# Editing a helical minibinder against bacterial TsaE

The target is TsaE, a bacterial protein involved in making the threonylcarbamoyladenosine modification of tRNA. The binding site is mostly helical, with a short stretch of strand and the C-terminal tail alongside.

Target sequence: MRMELHVKMHSYSAEETFEAGRVVAKGLFPGSVVAFRGDLGAGKTCCAQGIAVGLGVKERSQITSPTFTLIQEYQGRLPIYHFDVYRLTCEEEIYDLGYEEYFYGKGVTLVEWAERIEAILPRDCLEITLQIEKDQSRTLRFYSCNEQYRRVLTFMNAEHV

Starting binder, 63 residues: SVEALEREKQRVLDREMAKDGAQLREMKRQGASLLELLKKMSKLIDEYDAIDEPFERRLRRLR

The two are predicted to dock like this:
């Protein structure tokens, strides 16, 4: 039986979205891939900033989406490989970057616009979906089938029961 | 044994997570914001890392 942990949170501010990322970071390990999905402005970069700061990057302002360059690297307690694949024009670009050394390496990979590369995402990645609501709040959804995320996701889920 | 030690660790963690889950649910019932809950979660998760470390040292010595 596949273990399913679906965490749902309702965020009313960028600060809450950032802090959710900081909590998620505590469950990340060498080889983690975090796949972000959501519309422009939904808070993907804000949550990614939270993760990076949670991993030990000291300056939040240095964490910007690499929309034009595809990849930005930071150093926390683990190497952090921050992808933004919004502008990806063909799959050859991602292969030419050597994505495998990042996704299957010893760092943490953060992928914004992950739906654009669905076929190459690790099946056991941590998925984070951000949905903008009519009142401008966000629904955040966290999911993984990888047992290594069980502790952090179970703990985050307890606040909704 | 390695297996026995891992089971002991998991029992301790399960017990603490249940207690802390109840605390978080009570905080939410009392009106805590998501931000307050997330900050509390962060502190509580740090305590679990402290629980892990002594067990991990013992496991390393067994190998």
């Amino acid at each position: 039986m596949r273990m399913e942990l679906h965490v749902k949170m309702h965020s009313y501010s960028a600060e809450e979205t950032f802090e959710a990322g900081r909590v998620v970071a505590k469950g990340l390990f060498p080889g983690s891939v975090v796949a972000f999905r959501g519309d422009l402005g939904a808070g993907k970069t804000c949550c990614a900033q939270g993760i990076a700061v949670g991993l030990g990057v000291k300056e939040r302002s240095q964490i910007t989406s690499p929309t034009f360059t595809l990849i930005q690297e930071y150093q926390g307690r683990l190497p952090i490989y921050h992808f933004d694949v919004y502008r990806l024009t063909c799959e050859e670009e991602i292969y030419d970057l050597g994505y495998e050394e990042y996704f299957y390496g010893k760092g943490v990979t953060l992928v914004e616009w992950a739906e654009r590369i669905e076929a190459i995402l690790p099946r056991d990645c941590l998925e984070i979906t951000l949905q903008i609501e009519k009142d401008q709040s966000r629904t955040l959804r966290f999911y993984s089938c990888n047992e290594q995320y069980r502790r952090v996701l179970t703990f985050m889920n307890a606040e909704h029961v | 044994s390695v297996e026995a030690l891992e089971r002991e660790k998991q029992r301790v963690l399960d017990r603490e997570m249940a207690k802390d889950g109840a605390q978080l649910r009570e905080m939410k019932r009392q009106g805590a914001s998501l931000l307050e809950l997330l900050k509390k979660m962060s502190k509580l998760i740090d305590e679990y890392d402290a629980i892990d470390e002594p067990f991990e040292r013992r496991l390393r010595r067994l190998r």

At the start, the binder's second helix lies across target M9, A20, V23 and F155 and forms salt bridges with target K26 and R151. Its first helix meets target R151, T154, F155 and the tail. Every complex here is modelled, so structures and binding outcomes alike are predictions rather than measurements. Each variant is made from, and compared with, the best design so far, which I call the parent.

## 1. S42D

S42D is expected to leave binding about as is. Binder S42, in helix 2, rests against target K26. Aspartate keeps that contact and forms salt bridges with target R22 and K26. The charges match, but exposed ion pairs often barely repay the cost of shedding their water, which may be the case here. The starting design remains the parent.

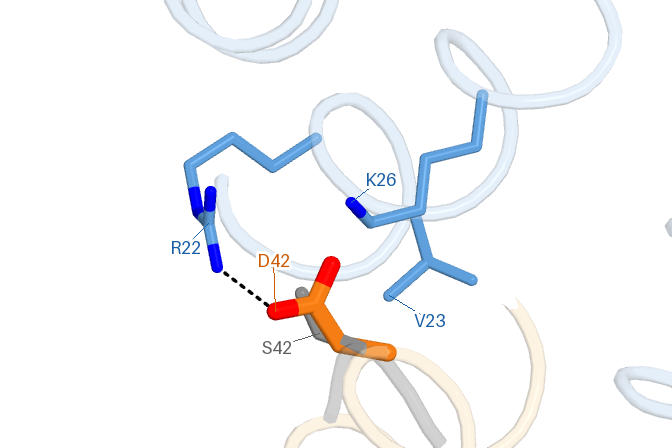
S42D beside target R22, V23 and K26, with the old side chain in gray, the new one in orange and target residues in blue. Dashes in these pictures mark polar contacts in a single prediction; the text goes by what most predictions agree on, which may be fewer bonds.

## 2. K28R and M41I

In silico, K28R with M41I should raise affinity for the target. In helix 1, K28 only grazes target E159, whereas arginine lies against that tail residue and hydrogen-bonds to its backbone. In helix 2, I41 keeps methionine's contacts with target V23 and F155 but gives up M156. Elsewhere, binder I45 picks up target V152 and binder K39 eases away from target E19.

Arginine's guanidinium may hold the tail better, and the less flexible isoleucine may suit the hydrophobic patch, but their contributions cannot be separated. Both edits go into the new parent.

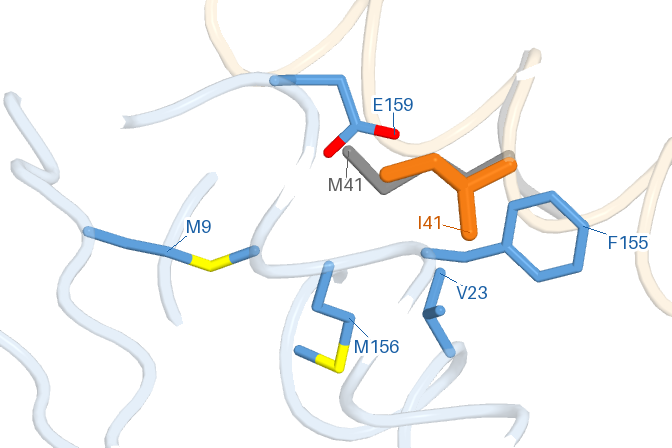
M41I with target M9, V23, F155, M156 and E159.

## 3. K39R

Binding after K39R is predicted to be about the same. The helix 2 lysine makes only marginal contact with target E19, while arginine forms a salt bridge with target E15. Swapping one positive side chain for another next to these acidic residues apparently gains little, and the parent keeps K39.

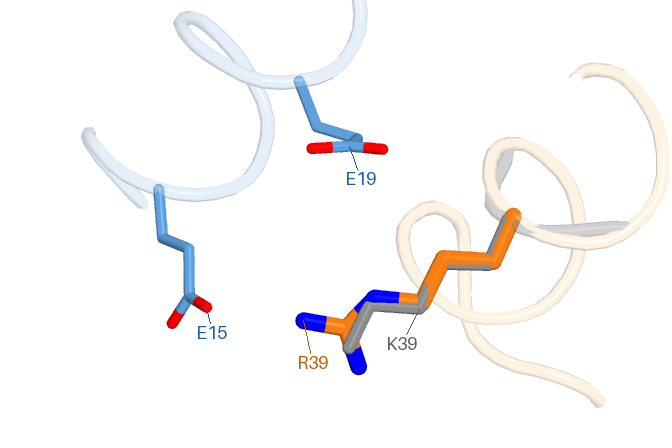
K39R near target E15 and E19.

## 4. D46E

D46E is expected to make no real difference to binding. D46 in helix 2 already pairs with target K26, and the longer glutamate preserves the salt bridge while also lying against the lysine. Binder L24 gains target A158, and binder I41 loses target V23. Either acid seems able to serve K26, and the edit is not kept.

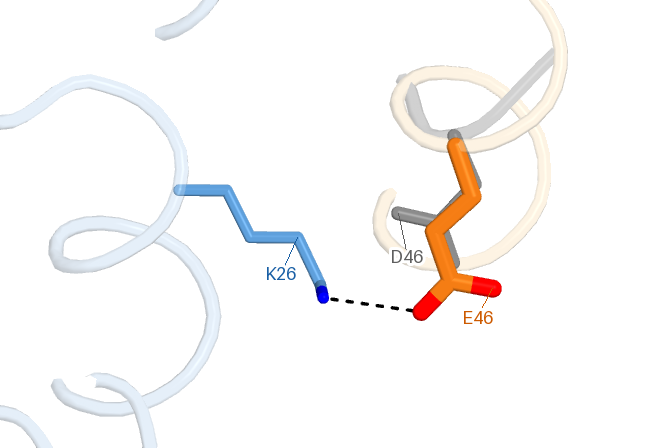
D46E next to target K26.

## 5. G21L

In silico, G21L should increase affinity. G21 in helix 1 has no side chain and scarcely reaches target A158, whereas leucine settles against target T154 and F155. The gain could come from that added nonpolar contact, or from replacing a flexible glycine with a residue that favors a helix. L21 is carried forward.

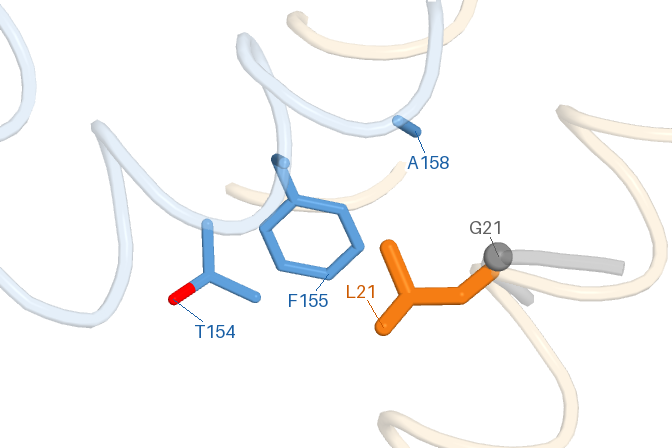
G21L with target T154, F155 and A158.

## 6. L38V

Predicted binding after L38V is weaker. L38 extends from helix 2 to target M9, E19, A20 and V23, and the shorter valine retains only E19 and V23. Binder D20 also loses target F155, and binder L35 loses its backbone hydrogen bond to target E16.

New contacts from binder I41, S42 and D49 to target M156, K26 and R151, respectively, do not make up the difference. The likely lesson is that this hydrophobic spot needs leucine's reach. The parent keeps L38.

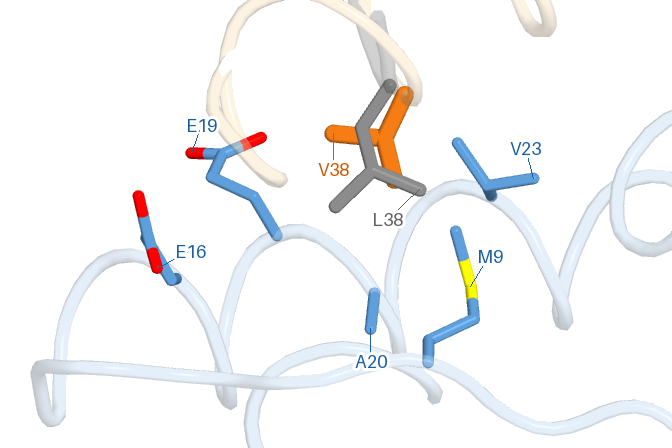
L38V among target M9, E16, E19, A20 and V23.

## 7. R28V

R28V is expected to weaken binding greatly. In the parent, R28 in helix 1 lies against target E159 and hydrogen-bonds to its backbone. The variant cannot be placed reliably on the target, so there are no new contacts to interpret.

Valine cannot make that side-chain hydrogen bond, but the original lysine managed without it, so its loss is probably only part of the story. A short, beta-branched residue may also suit this part of the helix poorly. R28 stays.

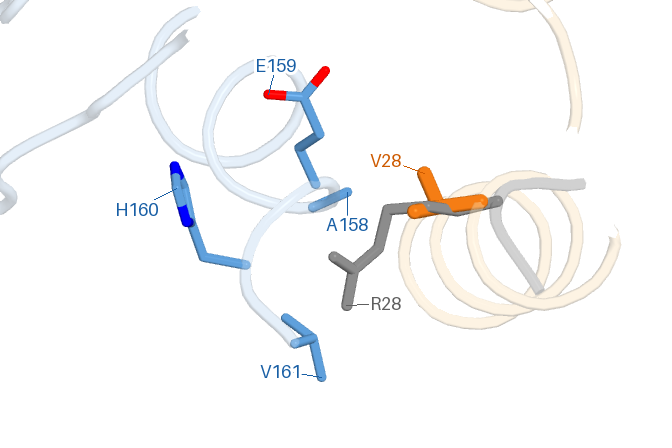
R28V, overlaid on the parent's pose, with target A158, E159, H160 and V161.

## 8. K39R

In silico, K39R should not appreciably alter affinity on the parent that now carries L21. As before, a glancing contact with target E19 gives way to a salt bridge with target E15. The repeat supports the idea that this ion pair adds little, and the parent is unchanged.

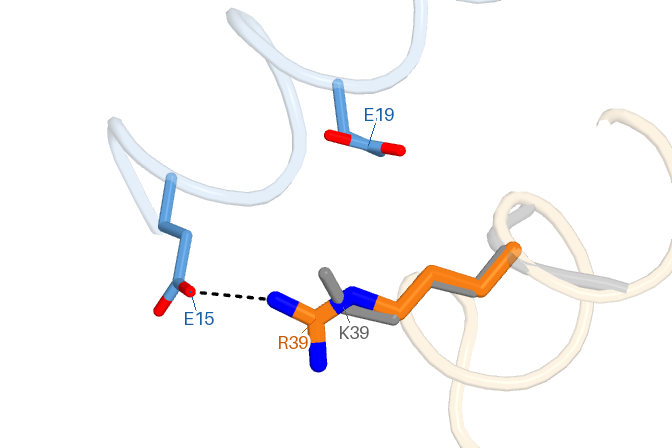
K39R alongside target E15 and E19.

## 9. Q10E and I41W

Binding after Q10E and I41W is predicted to be much weaker. Q10 in helix 1 has no persistent target contact, while glutamate forms a salt bridge with target R150. Tryptophan at binder position 41 keeps target V23 and F155 and spreads onto V152, T154 and M156. Binder S42 and D49 also gain target K26 and R151.

Against that, binder L21 loses target T154, binder L38 loses target M9, and binder L35 loses its backbone hydrogen bond to target E16. The bulky indole may be levering its neighbors out of place, although Q10E could share the blame. Neither edit is kept.

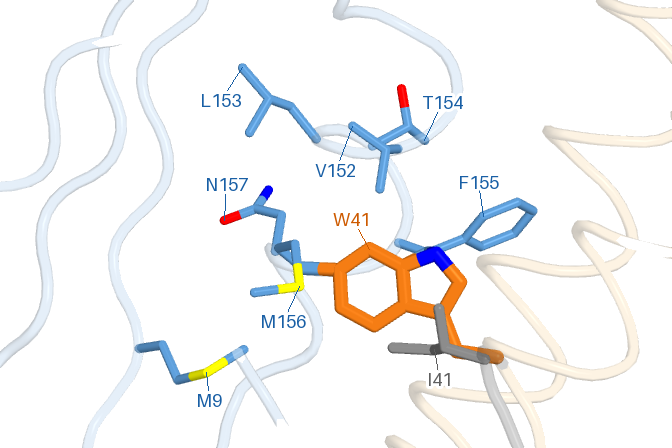
I41W with target M9 and the stretch from V152 to N157.

## 10. D52L

D52L is expected to leave binding roughly where it is. The helix 2 aspartate forms a salt bridge with target R151, which leucine merely brushes. Binder Y48 also loses target R151, and binder D20 loses target F155. However, binder D49, about a turn away, now pairs with R151 and plausibly covers for the missing acid. The parent retains D52.

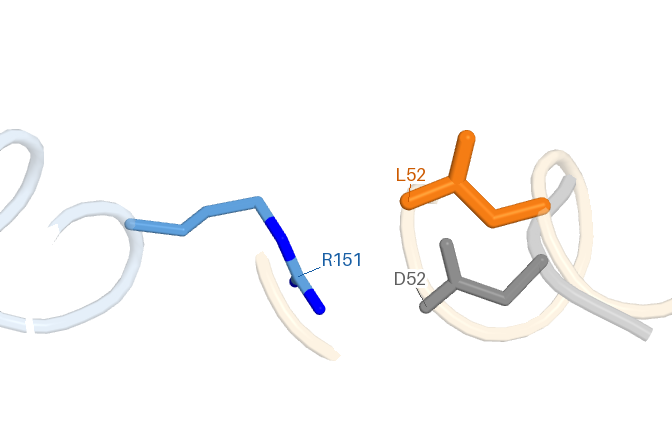
D52L beside target R151.

## 11. Q10N and L34A

In silico, Q10N with L34A should leave affinity essentially unaltered. Neither amide at binder position 10 holds a steady target contact. L34 in helix 2 touches target M9, S11 and E16, while alanine reaches only E16. Binder S42 gains target K26, binder I41 loses target V23, and binder L35 loses its backbone hydrogen bond to target E16.

Unless Q10N is masking a loss, position 34 seems not to need a large side chain. Neither edit is carried forward.

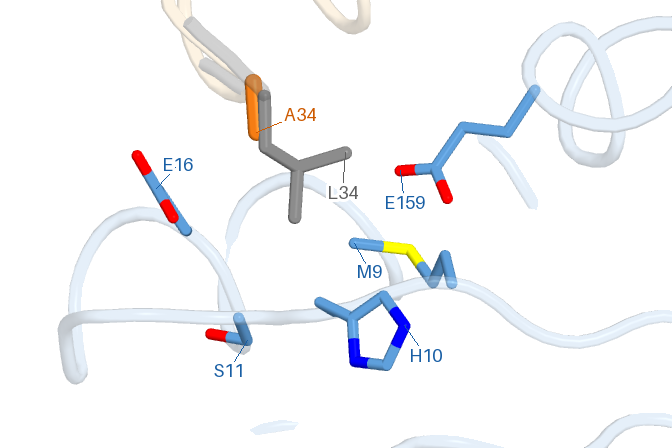
L34A with target M9, H10, S11, E16 and E159.

## 12. I41Y and Y48E

Modelled binding after I41Y and Y48E is far weaker. Both edits sit in helix 2. Y41 adds target M156 to isoleucine's contacts with V23 and F155. E48 still touches target F155 but replaces tyrosine's packing against target R151 with a salt bridge.

Around them, target R151 gains a salt bridge with binder D49 and a backbone hydrogen bond with binder I45, while losing binder D52. I45 leaves target V152, and binder K39 regains target E19. Crowding at 41, loss of the aromatic ring at 48, or both could explain the drop. The parent stands.

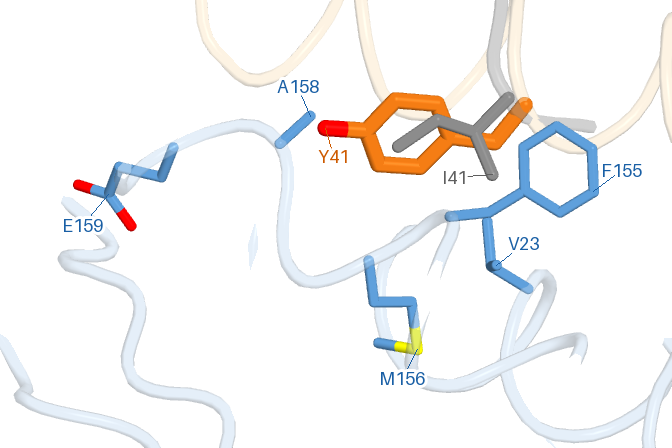
I41Y with target V23, F155, M156, A158 and E159.

## 13. L21A

L21A is expected to improve binding. Alanine only skims target T154 and F155, where leucine sits snugly, but other helix 1 contacts shift. Binder R28 gains a salt bridge with target E159 and a hydrogen bond to the backbone of target H10. Binder R25 moves from target V161 to A158, and binder D20 loses target F155.

Since leucine beats glycine and alanine beats leucine, direct packing is unlikely to be the main job of position 21. A reading that fits all three is that it needs a good helix former, with a small one letting R28 seat better. A21 enters the parent.

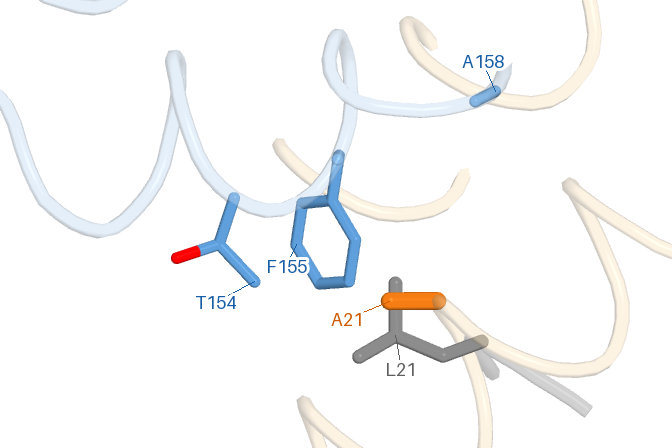
L21A near target T154, F155 and A158.

## 14. L34H

In silico, L34H should lower affinity for the target. Leucine contacts target M9, S11 and E16. Histidine instead meets target H10, Y12, E16 and V161, hydrogen-bonding to E16 and the H10 backbone. Binder A21 and L24 gain target H160, and binder D20 regains target F155.

The cost is that binder R28 loses its hydrogen bond to target H10 and its salt bridge with E159, while binder R25 loses target A158. Histidine may be displacing interactions worth more than its own. L34 stays.

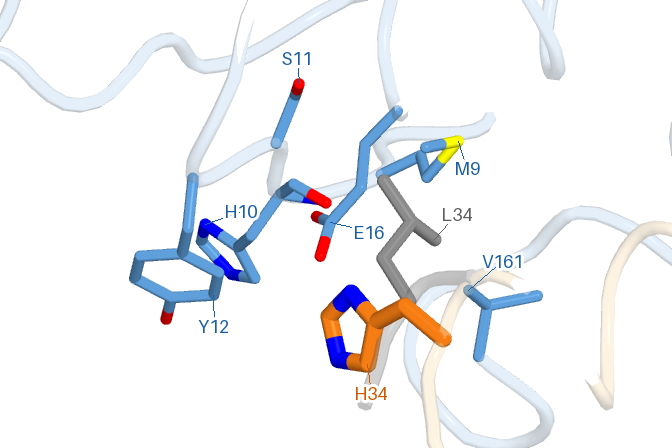
L34H with target M9, H10, S11, Y12, E16 and V161.

## 15. R25K

Binding after R25K is computed to be about the same. The helix 1 arginine rests on target A158, and lysine keeps that contact while adding target H160. Either long, positive side chain appears adequate beside the tail, so the parent keeps R25.

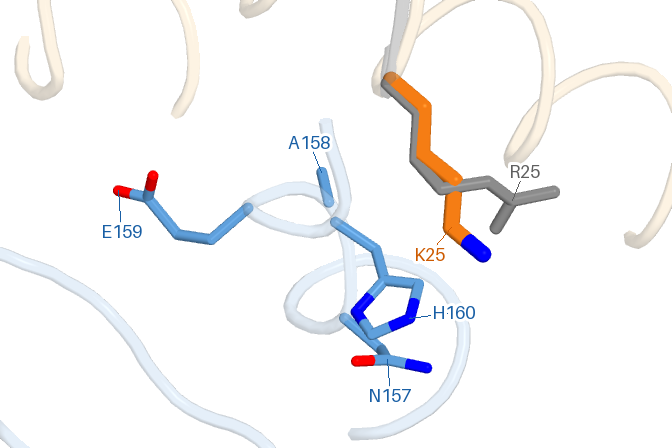
R25K beside target N157, A158, E159 and H160.

## 16. R29H

R29H is expected to have little effect on binding. Neither arginine nor histidine at this helix 1 position makes lasting contact with the target, which fits the neutral result. The edit is not carried forward.

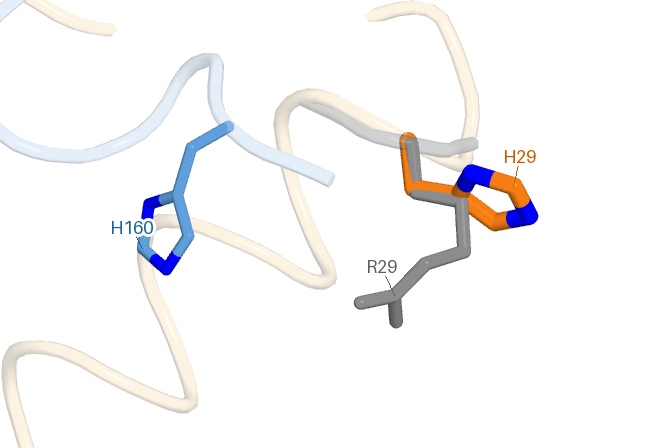
R29H with target H160.

## 17. P54A

In silico, P54A should raise affinity. Position 54 is in helix 2, and neither residue there engages the target steadily, so contacts do not explain the gain. Proline lacks the backbone NH needed for helical hydrogen bonding, and alanine may give a more regular helix to support the binding face. A54 joins the parent.

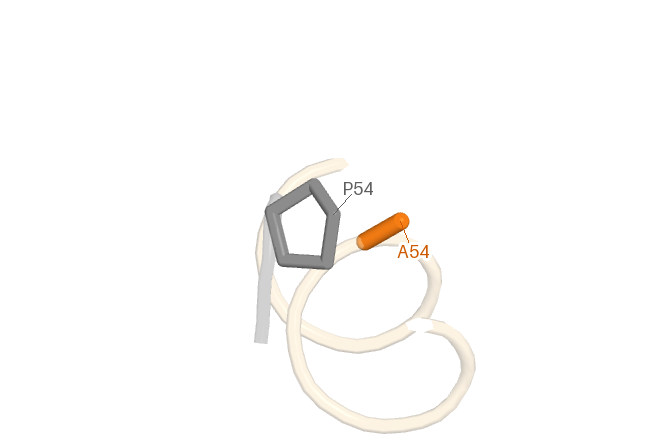
P54A, with no target residue close enough to be drawn.

## 18. L35G

Predicted binding after L35G is about the same. L35, early in helix 2, lies against target E15, E16 and E19. Glycine gives up that packing and makes a backbone hydrogen bond to E16. Leucine may gain little from such an acidic surface, or the hydrogen bond may offset its loss. The parent keeps L35.

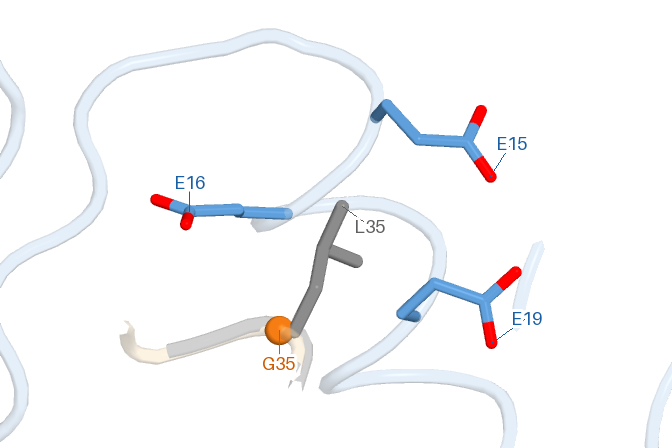
L35G near target E15, E16 and E19.

## The best design and what TsaE wants

The best design is variant 17, which differs from the start by G21A, K28R, M41I and P54A. It is predicted to bind far better than the starting design, and its interface is modelled with confidence.

Final sequence: SVEALEREKQRVLDREMAKDAAQLREMRRQGASLLELLKKISKLIDEYDAIDEAFERRLRRLR

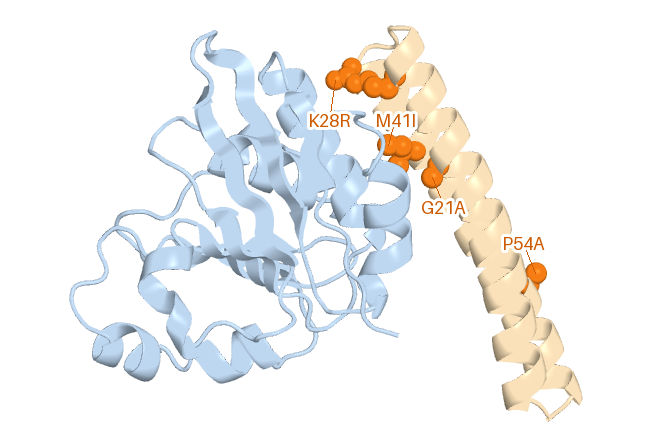
The final complex, with the target in pale blue, the binder in pale orange and side chains that differ from the start as orange spheres.

The predictions favor a closely fitted hydrophobic center. Binder L38 covers target M9, A20 and V23, while binder M17, L24, I41, L44, I45 and Y48 surround target F155. Keep leucine at 38 and a medium aliphatic side chain at 41. Be wary of aromatics at 41 and of glutamate at 10 or 48, though these appear only in paired edits.

Around that center, they favor arginine at binder position 28 to link target E159 with the H10 backbone, an acid at 46 for target K26, and an acid at 49 or 52 for target R151. Avoid valine at 28 and histidine at 34. Extra salt bridges from binder positions 39 and 42 bring no clear predicted gain, and positions 25, 29 and 35 tolerate the substitutions tried.

The predictions also favor alanine at binder positions 21 and 54, probably because well-formed helices present the binding side chains better than helices interrupted there by glycine or proline.